# Tuning a minibinder against an Fe-S cluster protector protein

The target is an Fe-S cluster protector protein from Nitrospirota.

Target sequence: MNARSTHMPQDVQRIARQGGTFMSEIHCLKCEQPTEEITEPIFMGKLEKEIKNNVCQACWDEWNKPGGVKTMVINEYHLNLGDENGRATLKKQMRAFFKLPDADVEFKDYRT

Starting minibinder: QSEEERIEIIALKALIEKLREEIKAIASSMKLLFKSFKSGKISKFDFIFFMLDFMEEMKETKKELKEVKKALRALQ

The predicted pose of the binder on its target:
Amino acid sequence: MNARSTHMPQDVQRIARQGGTFMSEIHCLKCEQPTEEITEPIFMGKLEKEIKNNVCQACWDEWNKPGGVKTMVINEYHLNLGDENGRATLKKQMRAFFKLPDADVEFKDYRT
Amino acid sequence: QSEEERIEIIALKALIEKLREEIKAIASSMKLLFKSFKSGKISKFDFIFFMLDFMEEMKETKKELKEVKKALRALQ
Repeated sequence: MNARSTHMPQDVQRIARQGGTFMSEIHCLKCEQPTEEITEPIFMGKLEKEIKNNVCQACWDEWNKPGGVKTMVINEYHLNLGDENGRATLKKQMRAFFKLPDADVEFKDYRT
Repeated sequence: QSEEERIEIIALKALIEKLREEIKAIASSMKLLFKSFKSGKISKFDFIFFMLDFMEEMKETKKELKEVKKALRALQ
């Protein structure tokens, strides 16, 4: 096997690392690394720009996926999301989880 | 007449346009949310959560717009 004869391993790794950080990468405050930005609508209203500027796709998926961090927060705090106060509480926890500025609460990970 | 009043009128008019653009953005987001729900891309639970939030943002933004328009009329 002669990997050196084709330019392949090093050039492919550099392209893959650039592709892994993508041209649309952002500095994610949660994972503290340059990572892929969020590429879909997230329906967070006035918060959407702040989230997309500071949170990568993977960290958003961890929050939003079925049974993810959002679900854990709703269950542990018994949030009623039909109520404005319940939605506000969820957003405070989200801000803390993503390490966004001006978080008023400490995020506690009850999954462990 | 006064320079202070002229500056305030310009600022209020700019704020009105900003609030109108926010209302349009919220409405566009609600349309996209509805399309995404109909496509099966989001759960009924998430749809209701996001829609209630957009409805509250719309109500607050329209209230602010009404207040700013009132302030502008008082100067004209």

Every structure and change in binding described here is a computational prediction, not an experimental observation.

## Step 1: Met51→Ile/Phe54→Leu

With Met51→Ile/Phe54→Leu, the binder is predicted to bind about as strongly as the starting design, which remains the incumbent. Position 51 has no stable target contact either way. On the second helix, Phe54 rests against the target's Phe43, while leucine only grazes that loop, apparently at little cost.

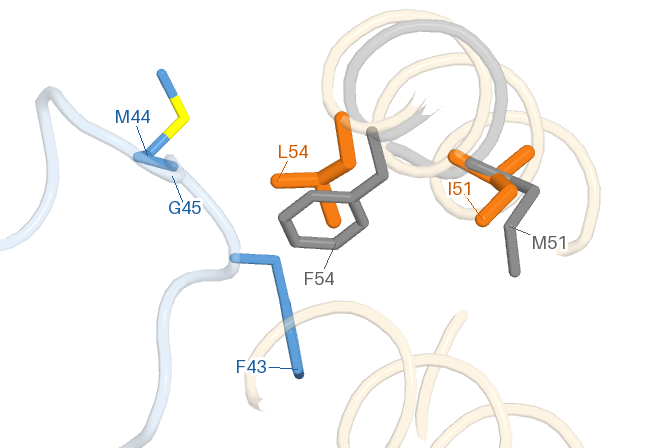
Met51→Ile/Phe54→Leu near target Phe43, Met44 and Gly45, with old side chains gray, new ones orange and target residues blue. These views use one predicted model apiece and draw its polar contacts as dashes; the description keeps to bonds found in a majority of the models.

## Step 2: Ser36→Gln/Asp46→His

In silico, the affinity of Ser36→Gln/Asp46→His falls far below the incumbent's. No reliable bound structure emerges. Histidine removes the negative charge that pairs Asp46 with the target's Lys70, and glutamine may crowd the target's Phe43, which Ser36 only brushes.

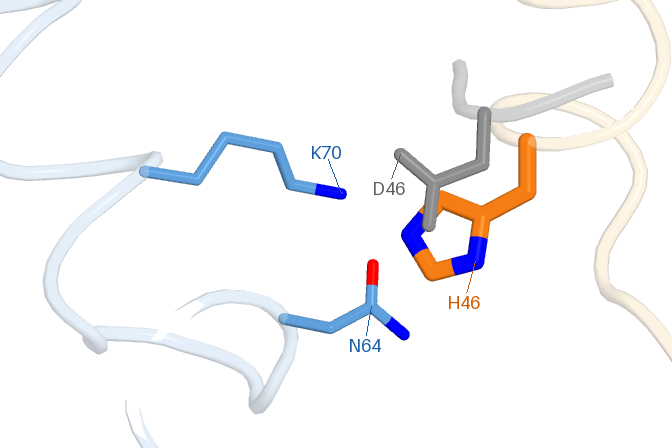
Asp46→His with target Asn64 and Lys70.

## Step 3: Leu33→Tyr/Glu56→Ala

Predicted binding with Leu33→Tyr/Glu56→Ala worsens sharply. The model cannot place this binder with confidence. Leu33, on the first helix, lies against the target's Phe43, where tyrosine may be too bulky. Alanine removes Glu56's awkward proximity to the target's Glu84, but also its salt bridge to Arg87.

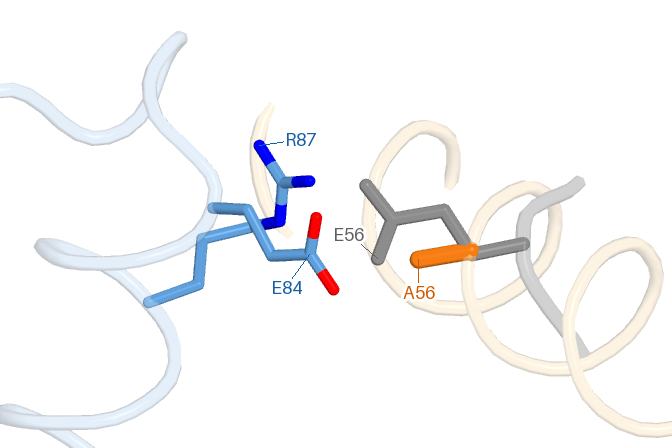
Glu56→Ala with target Glu84 and Arg87.

## Step 4: Phe50→Gln/Leu52→His

With Phe50→Gln/Leu52→His in place, the binder is predicted to underperform the incumbent by a wide margin. Its docking becomes uncertain. In the incumbent, Phe50 meets the target's Phe43, and Leu52 covers its Gly82 and Arg87. Making both nonpolar contacts polar probably sacrifices too much hydrophobic burial.

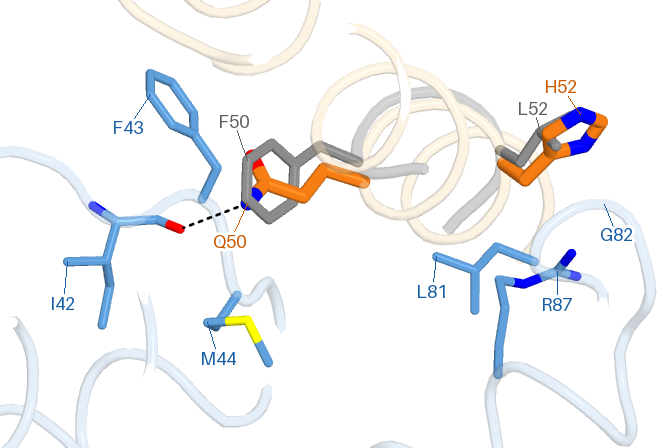
Phe50→Gln/Leu52→His with target Phe43, Gly82 and Arg87.

## Step 5: Glu22→Lys/Leu32→Glu

As I read the prediction, Glu22→Lys/Leu32→Glu is a large loss for binding. No convincing complex forms. Glutamate puts a charge where Leu32 nestles against the target's nonpolar Pro41 and Phe43, a likely penalty. Lys22 may also be repelled by the target's nearby Lys46.

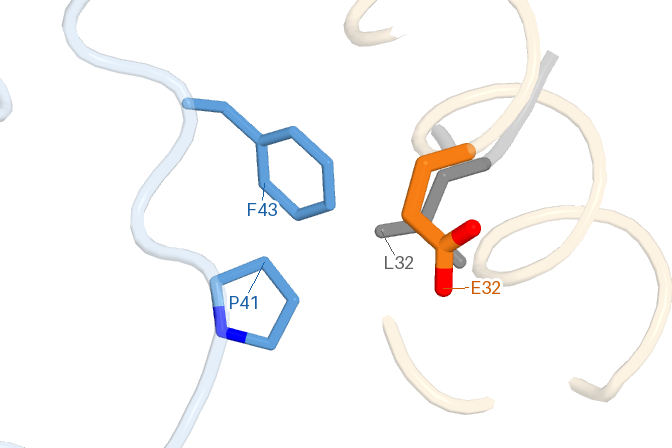
Leu32→Glu with target Pro41 and Phe43.

## Step 6: Phe50→Asn/Asp53→Pro

The Phe50→Asn/Asp53→Pro binder is predicted to bind far more weakly than the incumbent. Its position on the target is unresolved. Asparagine removes a ring from beside the target's Phe43. Proline gives up Asp53's salt bridges to the target's Arg87 and Lys91 and, lacking a backbone NH, may disrupt the second helix.

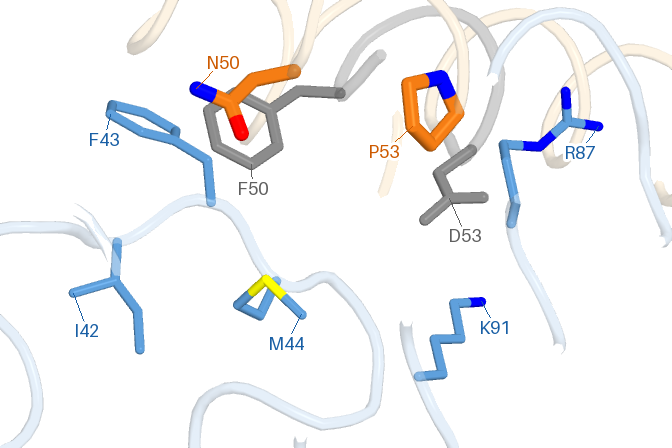
Phe50→Asn/Asp53→Pro with target Phe43, Arg87 and Lys91.

## Step 7: Leu52→Glu/Phe54→Thr

In silico, affinity drops steeply with Leu52→Glu/Phe54→Thr. Again there is no trustworthy binding mode. Glutamate could in principle pair with the target's Arg87, but it replaces a snug hydrophobic contact. Threonine is probably too short and polar to stand in for Phe54 against the target's Phe43.

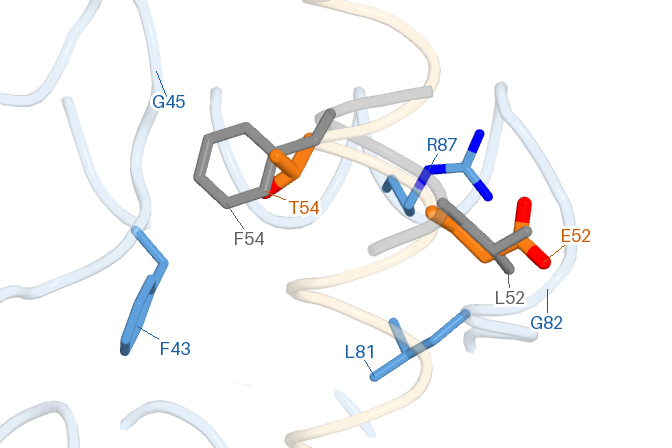
Leu52→Glu/Phe54→Thr with target Phe43, Gly82 and Arg87.

## Step 8: Ile48→Thr/Phe50→Tyr

Predicted binding with Ile48→Thr/Phe50→Tyr improves, making this the new incumbent. Tyrosine keeps a ring against the target's Phe43 and adds a hydrogen bond to its Asn64. That is the likelier source of the gain, since position 48 makes no lasting target contact, though neither substitution is tested alone.

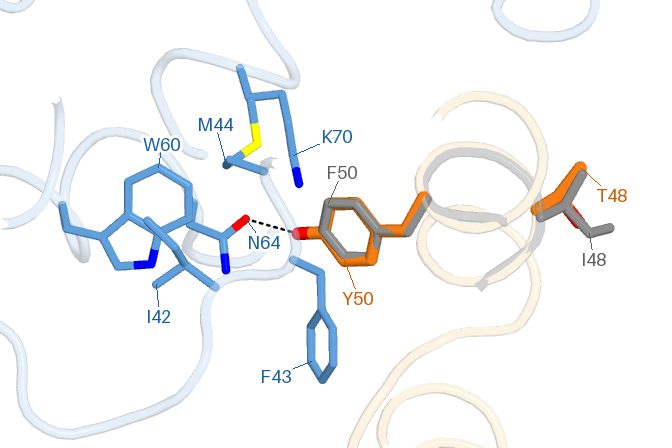
Ile48→Thr/Phe50→Tyr with target Phe43 and Asn64.

## Step 9: Phe54→Met/Glu57→Arg

With Phe54→Met/Glu57→Arg in place, the binder is expected to underperform the incumbent. Methionine still reaches the target's Phe43. Arginine, however, loses Glu57's hydrogen bond to the backbone of target Lys46 and brings a like charge toward that lysine. The binder's Tyr50 also loses its hydrogen bond, and Asp53 one salt bridge, which plausibly outweighs new packing on the target's Met44.

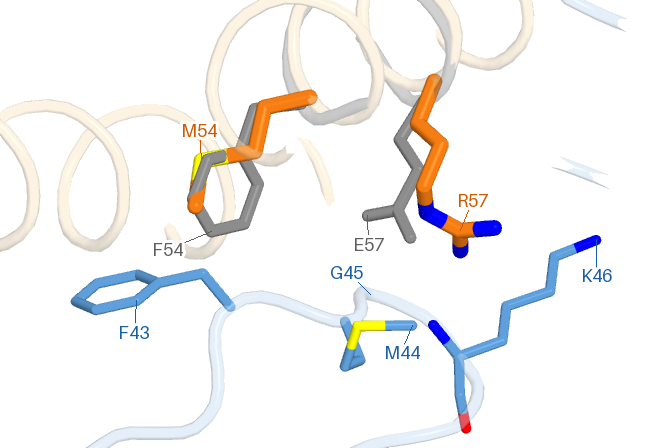
Phe54→Met/Glu57→Arg with target Phe43, Gly45 and Lys46.

## Step 10: Phe45→Gln/Tyr50→His

Going by the model, Phe45→Gln/Tyr50→His is a gain for binding, and it becomes the incumbent. His50 gives up the bond to the target's Asn64, but both stacks up against its Phe43 and hydrogen-bonds to that residue's backbone. Gln45 keeps contact with the target's Leu81 while losing Ile74, and the binder's Phe49 now also reaches target Met44 and Lys91. A closer fit around the loop may explain the gain.

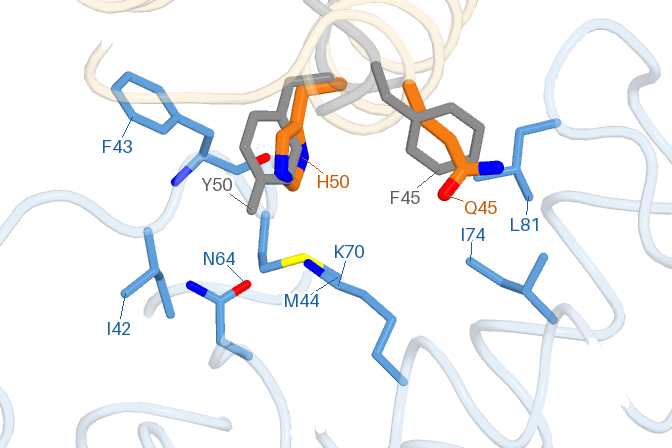
Phe45→Gln/Tyr50→His with target Phe43, Asn64, Ile74 and Leu81.

## Step 11: Leu33→Gln/Glu60→Met

The Leu33→Gln/Glu60→Met binder is computed to bind far more weakly than the incumbent. Glutamine still touches the target's Phe43, but a polar amide is probably a poor partner for that ring. Methionine also forfeits the salt bridge that Glu60 makes to the target's Lys46 in the incumbent.

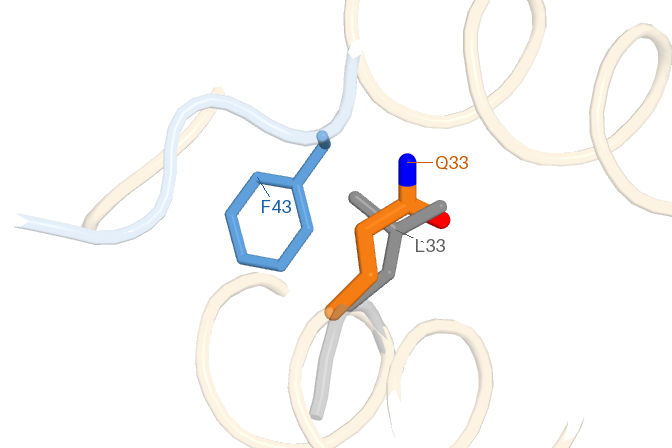
Leu33→Gln with target Phe43.

## Step 12: Ser39→Ala/Asp53→Gly

In silico, the affinity of Ser39→Ala/Asp53→Gly improves over the incumbent's, and both substitutions carry forward. Yet glycine loses the salt bridges to the target's Arg87 and Lys91, and position 39 has no persistent target contact. The binder's Gln45 picks up target Ile74, and its Glu56 stops pressing on target Glu84. Perhaps the helix settles better, but the contacts don't fully explain this result.

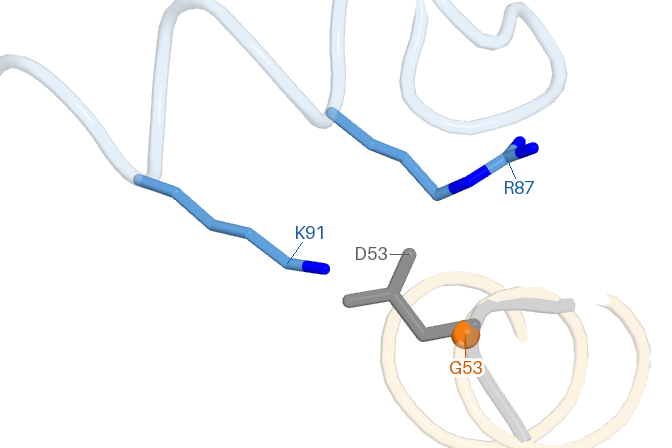
Asp53→Gly with target Arg87 and Lys91.

## Step 13: Ser36→Lys/Phe54→Val

Predicted binding with Ser36→Lys/Phe54→Val worsens greatly. Both new side chains touch the target's Phe43, but valine misses its Gly45, which Phe54 reaches in the incumbent. The binder's Glu57 loses its backbone hydrogen bond, and Leu52 leaves the target's Gly82. Short, β-branched valine may suit both this helix and this surface poorly.

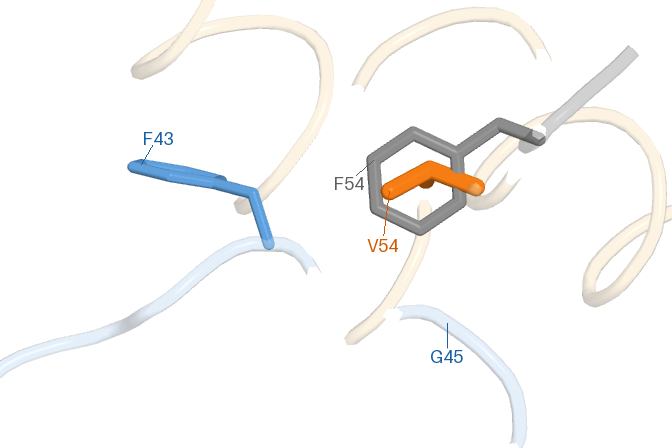
Phe54→Val with target Phe43 and Gly45.

## Step 14: Phe49→Val/Thr61→Tyr

With Phe49→Val/Thr61→Tyr in place, the binder is predicted to fall short of the incumbent. Phe49 spans the target's Met44, Leu81, Arg87, Leu90 and Lys91, while valine reaches only Leu81. The binder's Gln45 loses its packing and Asp46 its salt bridge. Tyr61's new contact with the target's Lys46 apparently cannot compensate.

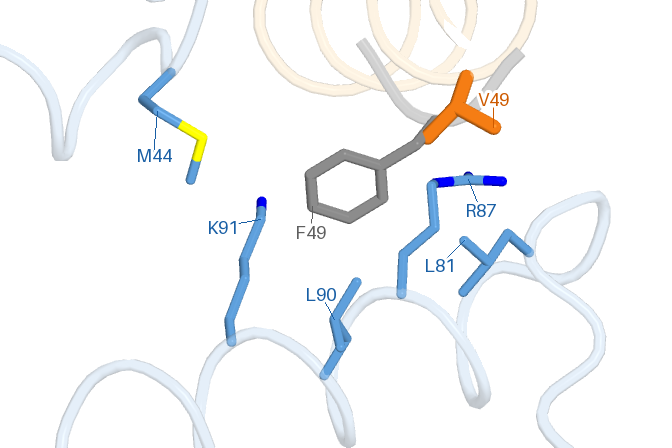
Phe49→Val with target Met44, Leu81, Arg87, Leu90 and Lys91.

## Step 15: Phe49→Val/Phe54→Leu

I read Phe49→Val/Phe54→Leu as a predicted loss for binding. Val49 again keeps only the target's Leu81, and Leu54 skims the loop around its Phe43. The binder shifts, gaining contacts along its first helix while Gln45 pulls away. Since Leu54 is tolerated in step 1, the missing Phe49 ring is the likelier cause.

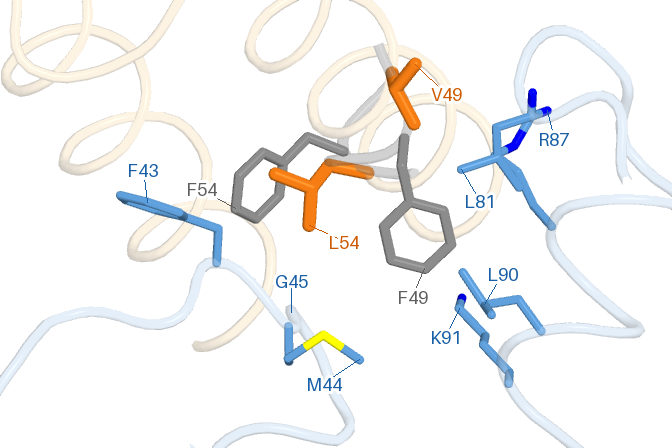
Phe49→Val/Phe54→Leu with target Phe43, Met44, Leu81 and Leu90.

## Step 16: Ser36→Lys/Phe54→Leu

The Ser36→Lys/Phe54→Leu binder is predicted to bind about as strongly as the incumbent, which stays. Lys36 leans on the target's Phe43, while the binder's Ile42 loses that contact and Leu54 makes it only lightly. This variant differs from step 13 only at position 54, so valine accounts for the gap between them. Leucine's longer reach and greater helix propensity may be why.

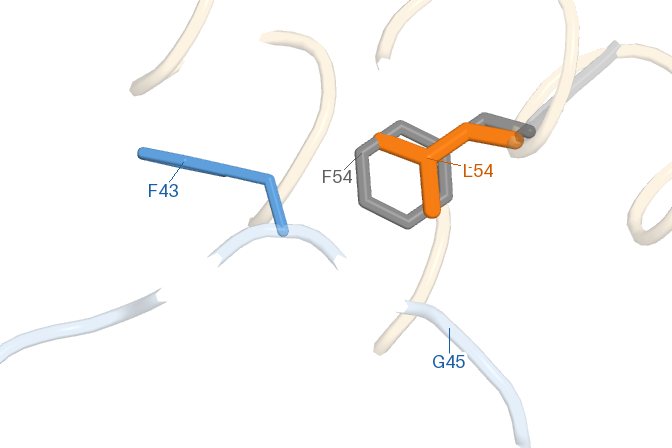
Phe54→Leu with target Phe43 and Gly45.

## Step 17: Phe54→Trp/Glu57→Gln

In silico, affinity declines drastically with Phe54→Trp/Glu57→Gln. The model finds no dependable placement. Tryptophan may be too large for the space beside the target's Phe43 and Gly45, and glutamine removes the charge next to its Lys46. Either could be responsible.

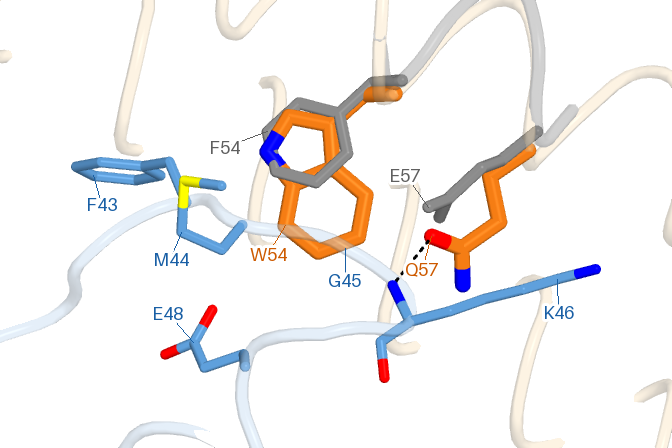
Phe54→Trp/Glu57→Gln with target Phe43, Gly45 and Lys46.

## Step 18: Ser28→Ala/Phe54→Leu

Predicted binding with Ser28→Ala/Phe54→Leu holds, and the incumbent is kept. Position 28 does not engage the target consistently. Leucine once more sits loosely against the target's Phe43 and Gly45, suggesting that position 54 can do without an aromatic ring.

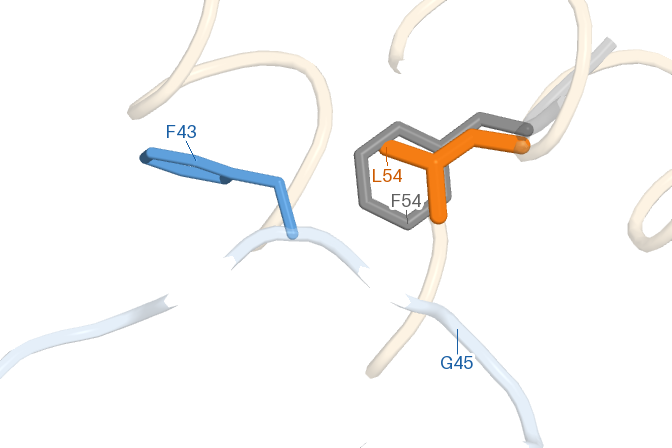
Phe54→Leu beside target Phe43 and Gly45.

## Step 19: Glu60→Asp/Thr61→Tyr

With Glu60→Asp/Thr61→Tyr in place, the binder roughly matches the incumbent in the model and does not replace it. The shorter aspartate loses what is by now only a faint contact with the target's Lys46, while Tyr61 gains one. Tyrosine's apparent harmlessness here points again to Val49 as the problem in step 14.

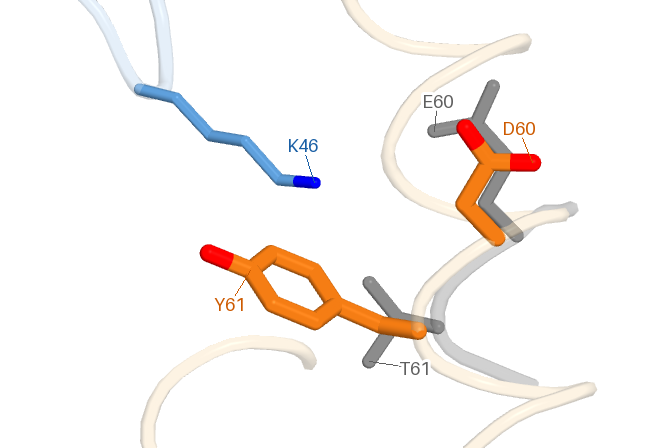
Glu60→Asp/Thr61→Tyr with target Lys46.

## What the predictions favor

The best design comes from step 12 and carries Ser39→Ala/Phe45→Gln/Ile48→Thr/Phe50→His/Asp53→Gly. It is predicted to bind far better than the start, with a confidently modelled interface.

Final sequence: QSEEERIEIIALKALIEKLREEIKAIASSMKLLFKSFKAGKISKQDFTFHMLGFMEEMKETKKELKEVKKALRALQ

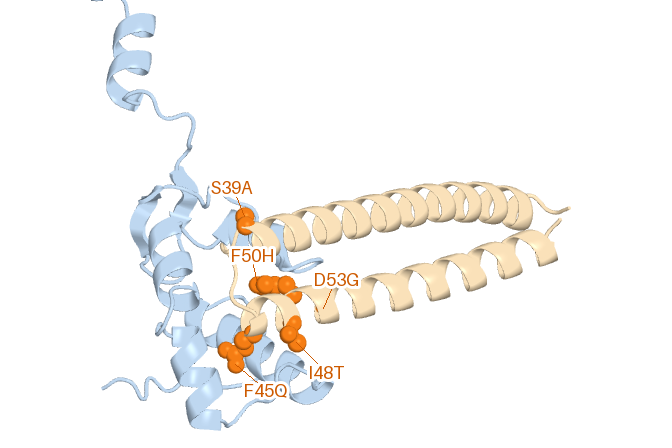
The final complex, with the target pale blue, the binder pale orange and side chains that differ from the start as orange spheres.

The predictions favor surrounding the target's Phe43 with the binder's nonpolar Leu32, Leu33, Ile42 and Phe54, with leucine an acceptable alternative at 54. Position 50 does best with a ring that can also hydrogen-bond, as histidine does to the target's backbone.

Nearby, they favor a large aromatic at binder position 49, spanning the target's Met44 to Leu90 patch, and leucine at 52 against its Gly82 and Arg87. Glutamine suffices at 45. The binder's Asp46, Glu56 and Glu57 are worth keeping for the target's Lys70, Arg87 and Lys46 backbone respectively, whereas position 53 can drop its charge for glycine.

The changes to avoid, mostly inferred from paired substitutions, are polar or charged residues at 32, 33 and 52, simple amides at 50, proline at 53, valine at 49, and valine, threonine or tryptophan at 54.